# Side-chain requirements for an antibody Fv against an acyl carrier protein

The target is an acyl carrier protein from Ignavibacteriota, or one domain of it: MSEQKYSDLIRNFIVDNFLFGDDSQLKNDTPLFEKGIIDSTGVLELVSFIEENYKITILDDELVQDNFSSISSIEKFLQNKLNNKNS

The starting Fv has these heavy and light variable domains: VH: EVQLVESGGGLVKPGGSLRLSCAASGFTYRTPYMHWVRQTPEKRLEWVATINTVRGTTYFPDSVKGRFTISRDNAKNSLYLQMNSLRAEDTAVYYCARPGLLPDGFPTPGMGVWGQGTTVTVSS VL: DIVMTQTPLSLSVTPGQPASISCKSSQRLSLLGGGNFVNWYLQKPGQSPQLLIYYASNRASGVPDRFSGSGSGTDFTLKISRVEAEDVGVYYCMQMGLLPYTFGGGTKVEIK

This is the structural model for those sequences.
Amino acid sequence: MSEQKYSDLIRNFIVDNFLFGDDSQLKNDTPLFEKGIIDSTGVLELVSFIEENYKITILDDELVQDNFSSISSIEKFLQNKLNNKNS
Amino acid sequence: EVQLVESGGGLVKPGGSLRLSCAASGFTYRTPYMHWVRQTPEKRLEWVATINTVRGTTYFPDSVKGRFTISRDNAKNSLYLQMNSLRAEDTAVYYCARPGLLPDGFPTPGMGVWGQGTTVTVSS
Amino acid sequence: DIVMTQTPLSLSVTPGQPASISCKSSQRLSLLGGGNFVNWYLQKPGQSPQLLIYYASNRASGVPDRFSGSGSGTDFTLKISRVEAEDVGVYYCMQMGLLPYTFGGGTKVEIK
């Protein structure tokens, strides 16, 4: 439940703010930049959303393609980031 | 096919204001971004503004920040650029631009559709 | 601000011959979008810019396959395998990897 809730938040944010609610073509591995879904301004908005909702800080050196190129990349990055936060 | 038509350009004195409009017509589709780009008399292209059409967040280069605002009326498929405190270096042809459409229905990255431009001349 | 330096400033090409245009950024475009968020535009005489290549190497809809883009990091290239009369105009690269977005200075292509 909670793991599935967190993974859905990123997808829903992208769909609602960049795809107008239409996720019919969006896959977890869809390349977000090459398909024009997010540009550089969109990454800043996504980062702000993630920091606010997960109470983490995304470092400047973490803003790289490996971490943000797809929903799958973002979810993997976020899972790793949240695991490091656990005590 | 979507077509963009800019209007509102003209001659204005330094310190003046103008409001540019960009109307979409033809086959239209929603886009997450819309932009203004200007072309100087020297033919340099300069990015001027971007808006996210859902969130309403706006972005500007330092050269116009605080003087220009960008807005969109989604119901009218219109984009606006309010230009205040105009300077001679703001003289340019102003284009509105937006993503095109890829075959799979996703937007083209960048600026796939451009209007014909409207001329702004800032001169004493 | 990232400076996009285009070379050459102008080209005079015999019809049917290849052309190559270079665009170099003043720093790596590695932050947002993986350093490949470079687009190429053609502005034909009296027209608005039109998109040719997006994200370094993808042709926009309707663009002939004689146009190709390549590069990453700081070095980007547009190639025309066989220049035709309709290809005349000014070519601009643009980076959208870091704000503010910036264009190259343009390369004028004309036919001998």

The site includes a largely hydrophobic stretch from Asn17 to Phe20, a loop from Phe33 to Thr41, and the following helix, which carries Glu45. Binder residues take the prefix H: or L:, target residues take none, and numbering is sequential along each chain.

All structures and outcomes here reflect a computational model's judgement, and none is measured. Each mutant is built on and compared with the current lead, initially the starting Fv, and replaces it only if predicted binding improves.

## 1. H:R30T + H:F106I

H:Arg30 rests against Phe20, and H:Phe106 lies among Gln25, Thr30, Lys35 and Ile37. With both replaced, predicted binding is greatly reduced. The model cannot place this mutant reliably, so its contacts are unknown. Smaller, branched side chains may fill these sites poorly, but their effects cannot be separated.

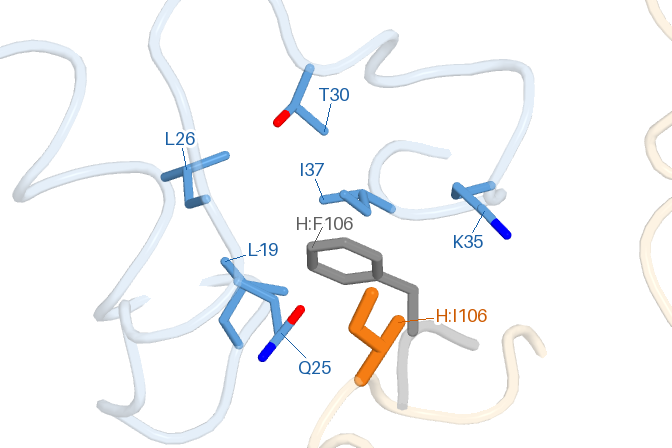
H:F106I is shown near Gln25, Thr30, Lys35 and Ile37, with the old side chain gray, the new one orange and target residues blue. Only one of the repeated predictions is pictured each time, with dashes for its possible hydrogen bonds; only those that persist from model to model count as bonds in the text.

## 2. H:R30G + H:N52D

H:Arg30 contacts Phe20, while H:Asn52 only grazes Asn17, Phe18 and Glu45. The mutant is disfavored by the calculation. Glycine scarcely reaches Phe20, H:Asp52 sits against Glu45, and H:Thr57 loses its hydrogen bond to that glutamate. Repulsion between carboxylates and reduced packing are both plausible causes.

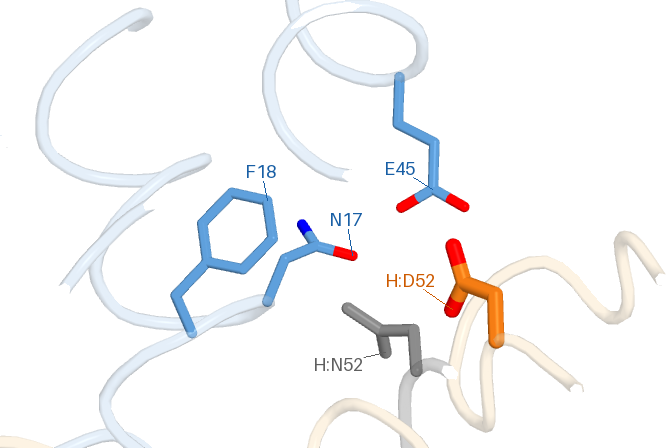
H:N52D is shown with Asn17, Phe18 and Glu45.

## 3. H:D104R + L:L32A

H:Asp104 forms a salt bridge with Lys35, and L:Leu32 lies against Ser40 and Val43. These mutations are predicted to weaken binding. The arginine merely brushes Gln25, and the alanine makes only faint contact with Leu63 and Val64. The likely cost is an ion pair and a hydrophobic contact given up for little in return.

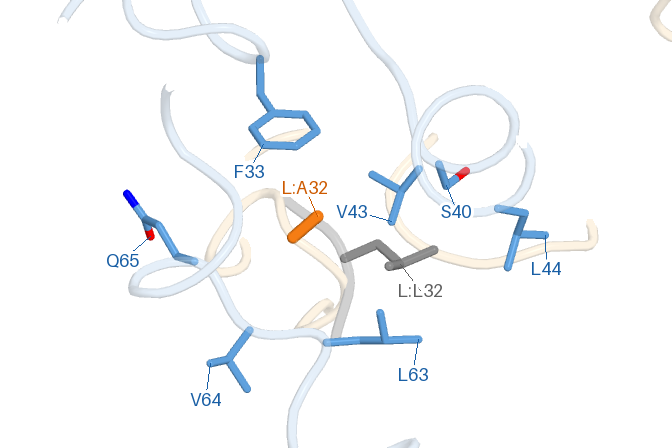
L:L32A is shown near Ser40, Val43, Leu63 and Val64.

## 4. L:G97Y

L:Gly97 hydrogen-bonds to Ser40 through its backbone. Tyrosine here reduces predicted binding. The bond survives, but the ring adds no contact, while L:Leu32 leaves Val43 and L:Leu99 leaves Thr41. The added bulk appears to disturb neighboring packing.

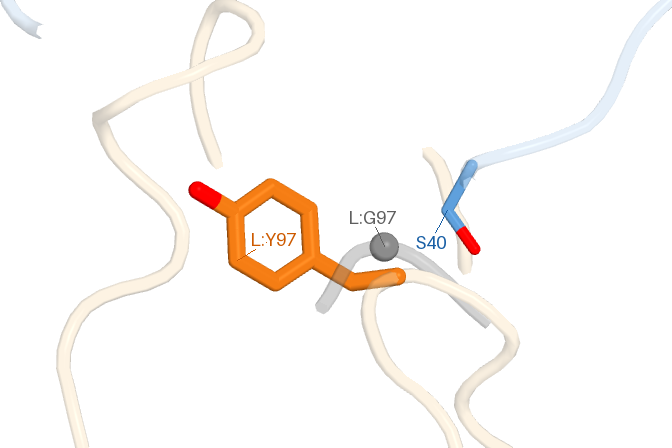
L:G97Y is shown beside Ser40.

## 5. H:R30I + L:L31I

H:Arg30 covers Phe20, and L:Leu31 lies at the fringe of Leu63 and Val64. The calculation disfavors the pair. H:Ile30 still meets Phe20, L:Ile31 contacts Ser40 and Leu44, and Ser40 exchanges a hydrogen bond with L:Gly97 for one with L:Tyr101. These contacts do not readily explain the decline.

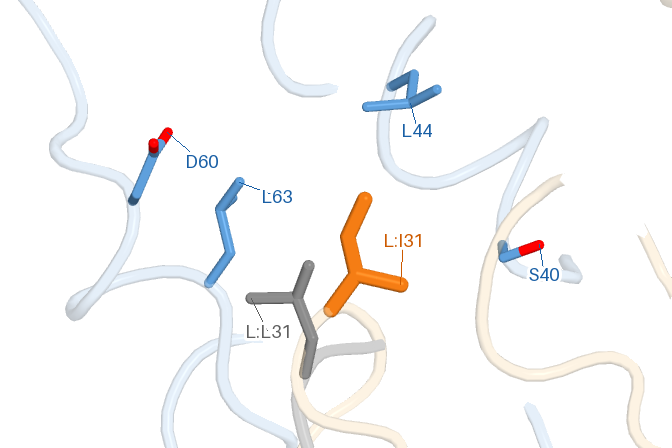
L:L31I is shown with Ser40, Leu44, Asp60 and Leu63.

## 6. H:Y33F + H:L102Y

H:Tyr33 touches Phe18 and hydrogen-bonds to the side chain and backbone of Asp39, while H:Leu102 leans on Lys35. Predicted binding is essentially unchanged. Lacking the hydroxyl, H:Phe33 settles against Phe18, Thr41 and Glu45, and H:Tyr102 finds no lasting partner. New contacts elsewhere, with Asn17, Leu19 and Phe20, may offset the losses.

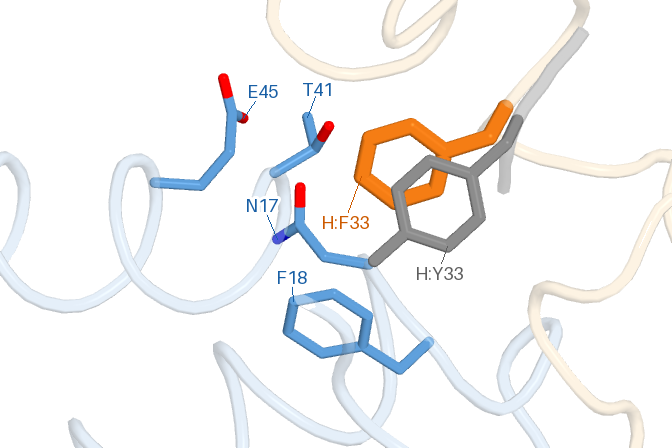
H:Y33F is shown near Phe18, Thr41 and Glu45, with the old binder laid onto the new pose.

## 7. H:Y59H + L:Y101W

H:Tyr59 contacts Thr41 and hydrogen-bonds to Glu45; L:Tyr101 contacts Ser40 and hydrogen-bonds to Asp39. Predicted binding is improved, and this mutant becomes the current lead. Histidine preserves the contacts of H:Tyr59, while L:Trp101 spans Asp39 and Thr41 and hydrogen-bonds to Ser40. The indole, a broad surface with its own donor, probably suits this polar turn, although neither mutation is tested alone.

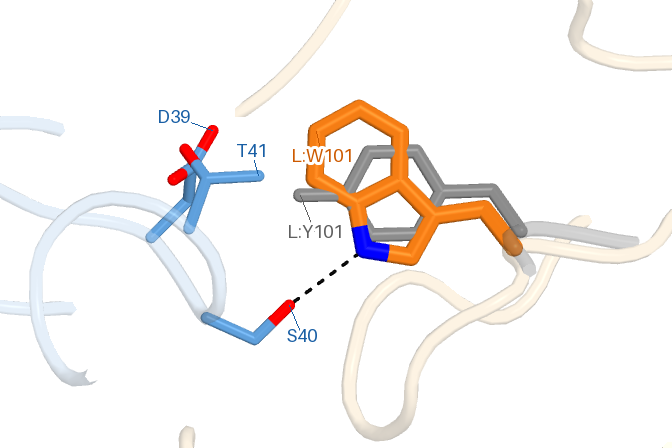
L:Y101W is shown with Asp39, Ser40 and Thr41.

## 8. H:V54E + H:P109Q

H:Val54 sits against Asn17 and Phe20, and H:Pro109 against Glu34 and Gly36. This combination is strongly disfavored by the calculation. H:Glu54 leaves Phe20 for the acidic Asp16, while H:Gln109 extends along Gly36, Ile37 and Asp39. H:Tyr33 disengages from Asp39, and H:Arg55 loses its salt bridge with Glu45. A charge at a hydrophobic contact and the loss of proline's rigidity could each unsettle the interface.

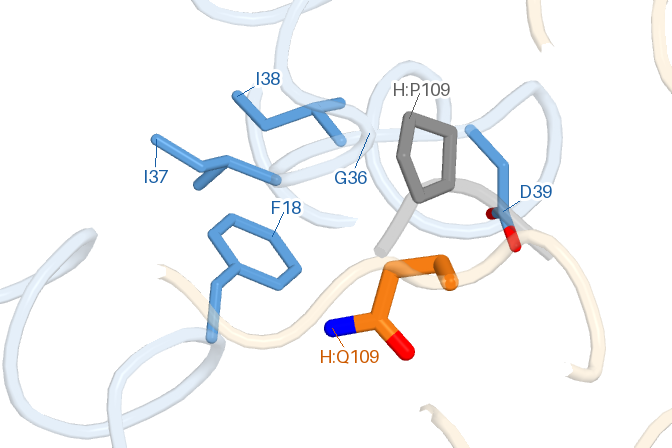
H:P109Q is shown near Gly36, Ile37 and Asp39, with the old binder superposed on the new pose.

## 9. H:P32V + L:Y55K

H:Pro32 contacts Phe18 and Phe20, and L:Tyr55 covers Phe33 and Glu34. Predicted binding falls sharply. Valine keeps only Phe20, and lysine hydrogen-bonds to the Glu34 backbone. The Fv shifts, separating H:Arg30 from Phe20 and H:Tyr33 from Asp39, so the penalty may reflect this wider rearrangement.

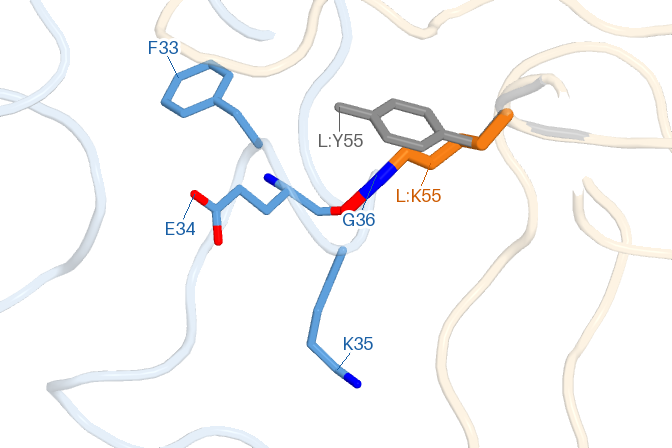
L:Y55K is shown near Phe33 and Glu34, with the old binder laid onto the new pose.

## 10. H:Y33W + H:R55G

H:Tyr33 engages Phe18 and Asp39, while H:Arg55 lies along Phe13 and Asn17 and pairs with Glu45. The mutations are predicted to weaken binding. The Fv repositions, with H:Trp33 meeting Phe18, Thr41, Glu45 and the Asn17 backbone, and glycine making no stable contact. The larger ring, the missing salt bridge or both may be responsible.

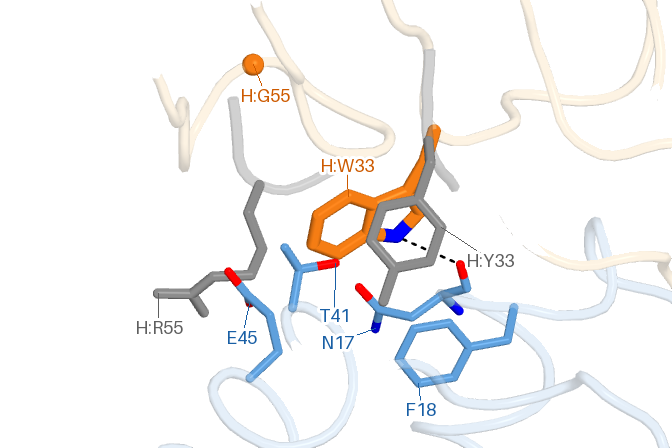
H:Y33W + H:R55G is shown near Asn17, Phe18, Thr41 and Glu45, with the old binder superposed on the new pose.

## 11. H:N52R

In the current lead, H:Asn52 hydrogen-bonds to the Asn17 backbone. Arginine is favored by the calculation and is carried forward. It keeps that bond, lies against Phe18 and forms a salt bridge with Glu45. A long, positive side chain seems to complement this site, consistent with the decline when mutant 2 places an aspartate here.

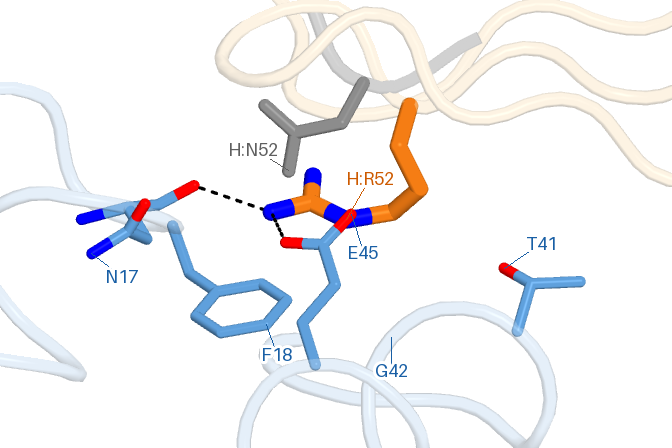
H:N52R is shown with Asn17, Phe18 and Glu45.

## 12. H:R55E + L:L32F

H:Arg55 now hydrogen-bonds to Asn17 and touches Glu45, and L:Leu32 nestles among Phe33, Val43 and Leu63. Predicted binding is reduced. L:Phe32 trades Phe33 for Ser40 and adds a backbone hydrogen bond with Leu63, while H:Glu55 lies close to Glu45. Charge repulsion is the likelier cause, though it is not isolated.

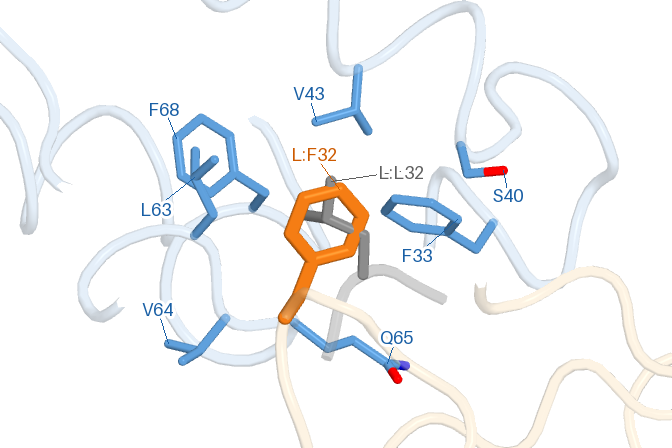
L:L32F is shown near Phe33, Ser40, Val43 and Leu63.

## 13. H:P107W + L:F37A

H:Pro107 touches Gly36, and L:Phe37 touches Asp39. Together the mutations are predicted to strengthen binding, and both enter the current lead. H:Trp107 reaches Leu19, Phe20 and Ile37, and its backbone hydrogen-bonds with those of Lys35 and Gly36. L:Ala37 has no persistent contact. The gain plausibly comes from covering a hydrophobic patch and supplying the backbone NH that proline lacks.

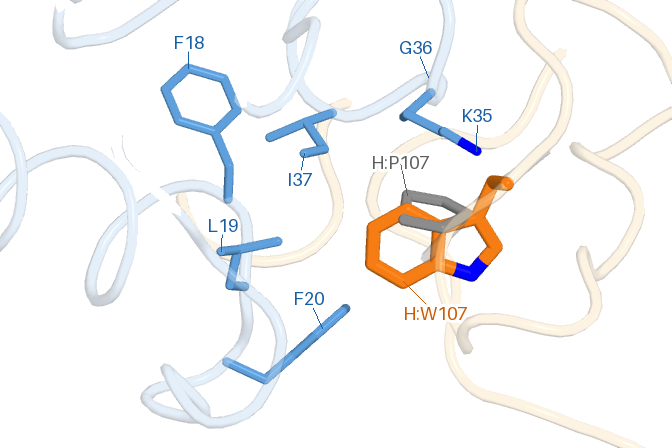
H:P107W is shown with Leu19, Phe20, Lys35, Gly36 and Ile37.

## 14. H:Y33H + H:D104Q

H:Tyr33 now contacts Phe18 and Ile37 through Asp39, hydrogen-bonding to the loop's backbone, and H:Asp104 pairs with Lys35. The calculation disfavors this mutant. Histidine makes only a hydrogen bond to Asp39, and glutamine turns to Gln25. These polar contacts probably cannot repay the lost packing and salt bridge.

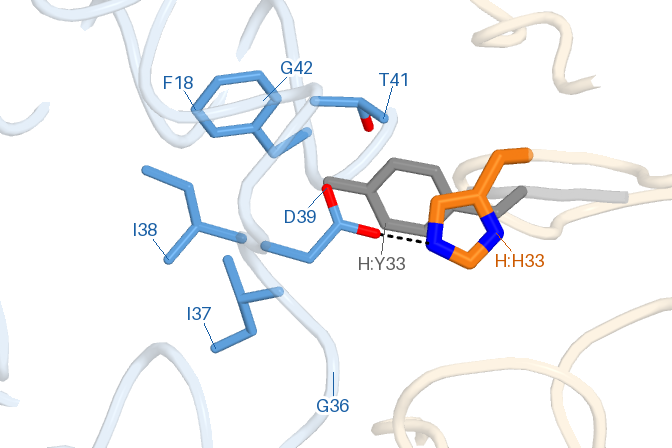
H:Y33H is shown near Phe18, Ile37, Ile38 and Asp39.

## 15. H:W107A + L:G33T

H:Trp107 covers Leu19, Phe20 and Ile37, whereas L:Gly33 hardly reaches the target's Phe33. Predicted binding is reduced. The threonine gains contact with Phe33, and the alanine retains the backbone hydrogen bonds but leaves the hydrophobic patch. This suggests that the side chain at H:107 contributes beyond its backbone.

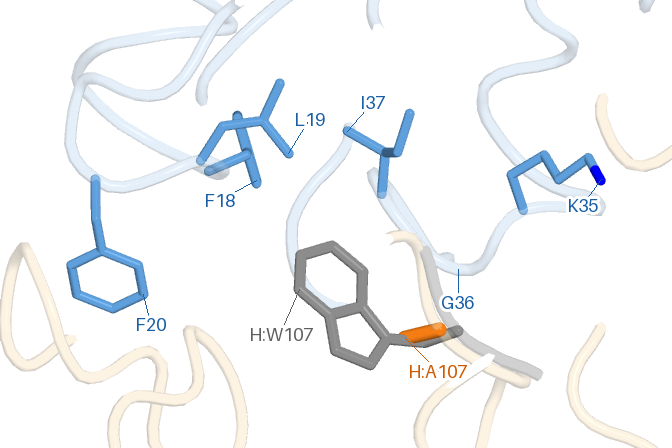
H:W107A is shown with Leu19, Phe20 and Ile37.

## 16. H:R52N + H:W107F

H:Arg52 links Asn17, Phe18 and Glu45, and H:Trp107 occupies its hydrophobic patch. Predicted binding stays about level, so the current lead is retained. Asparagine keeps only the Asn17 bond, and phenylalanine rests on Gly36 with the backbone bonds intact. H:Arg55 takes over the salt bridge with Glu45 and regains packing against Phe13 and Asn17, which may compensate.

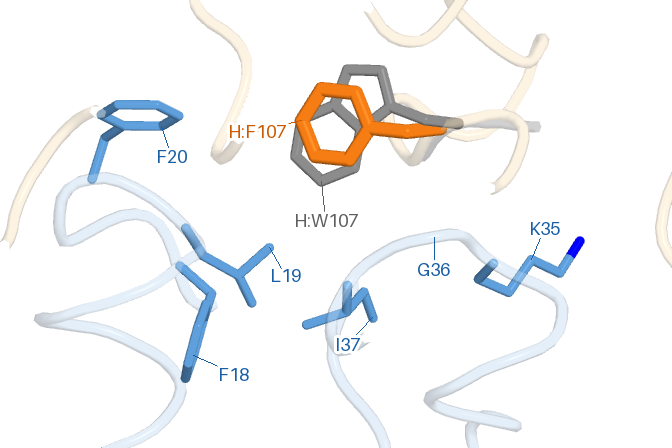
H:W107F is shown near Leu19, Phe20, Gly36 and Ile37.

## 17. H:L102R + L:Y55A

H:Leu102 contacts Lys35, and L:Tyr55 lies over Phe33 and Glu34. The calculation shows no clear preference, and neither mutation is kept. Arginine still touches Lys35 despite their like charges, and alanine retains Phe33. Both positions appear fairly tolerant, perhaps helped by new contacts of H:Pro109 with Phe33 and Gly36.

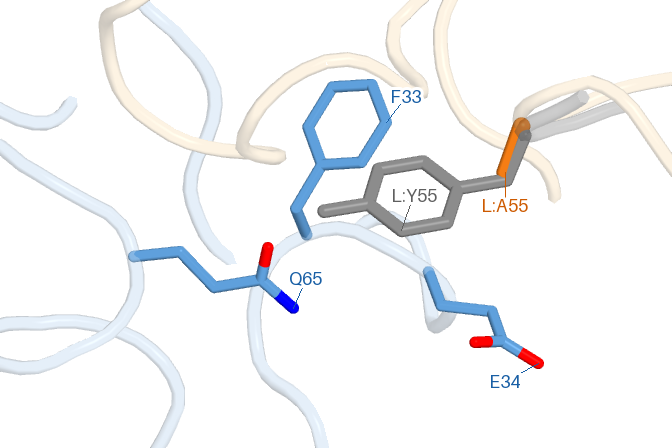
L:Y55A is shown with Phe33, Glu34 and Gln65.

## 18. H:H59Y + H:W107G

H:His59 touches Thr41 and hydrogen-bonds to its backbone, while H:Trp107 spans Leu19, Phe20 and Ile37. The pair is predicted to weaken binding severely. Tyrosine reproduces the histidine's contacts, although L:Trp101 loses Thr41, and glycine keeps only the backbone bonds. Lost hydrophobic packing and a more flexible loop are likely causes, but a contribution from H:H59Y cannot be excluded.

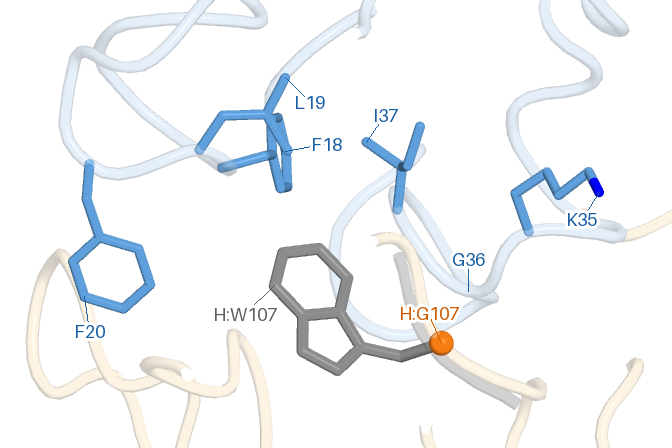
H:W107G is shown with Leu19, Phe20, Lys35, Gly36 and Ile37.

## The resulting design and what the target favors

The best design is mutant 13, which carries H:N52R + H:Y59H + H:P107W + L:F37A + L:Y101W. Its predicted binding is greatly improved over the start, and its interface is modelled with confidence.

Its sequence is: VH: EVQLVESGGGLVKPGGSLRLSCAASGFTYRTPYMHWVRQTPEKRLEWVATIRTVRGTTHFPDSVKGRFTISRDNAKNSLYLQMNSLRAEDTAVYYCARPGLLPDGFWTPGMGVWGQGTTVTVSS VL: DIVMTQTPLSLSVTPGQPASISCKSSQRLSLLGGGNAVNWYLQKPGQSPQLLIYYASNRASGVPDRFSGSGSGTDFTLKISRVEAEDVGVYYCMQMGLLPWTFGGGTKVEIK

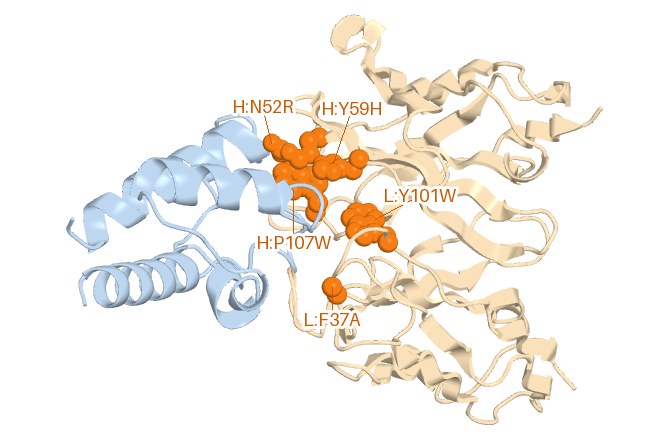
The final complex is shown with the target pale blue, the binder pale orange and the side chains that differ from the start as orange spheres.

The predictions favor aromatic side chains over the hydrophobic surface around Leu19, Phe20 and Ile37, supplied by H:Phe106 and H:Trp107. Phenylalanine at H:107 is tolerated in the one pairing tried. Along the loop from Ile37 to Thr41, they favor rings that combine packing with hydrogen bonding: H:Tyr33, and L:Trp101 together with H:His59. Phenylalanine also appears acceptable at H:33.

The preferred charges complement the target's, with an arginine at H:52 or H:55 within reach of Glu45 and an aspartate at H:104 facing Lys35. H:Arg30 and H:Val54 against Phe20, and L:Leu32 against Val43 and Leu63, are best retained, whereas H:102 seems permissive.

The calculation disfavors tyrosine at L:97, as well as mutants that place acids at H:52, H:54 or H:55, shrink H:107 to alanine or glycine, put tryptophan or histidine at H:33, or replace H:Pro32 or H:Pro109. Only H:N52R and L:G97Y are tested singly, so the other preferences remain inferences from paired mutations.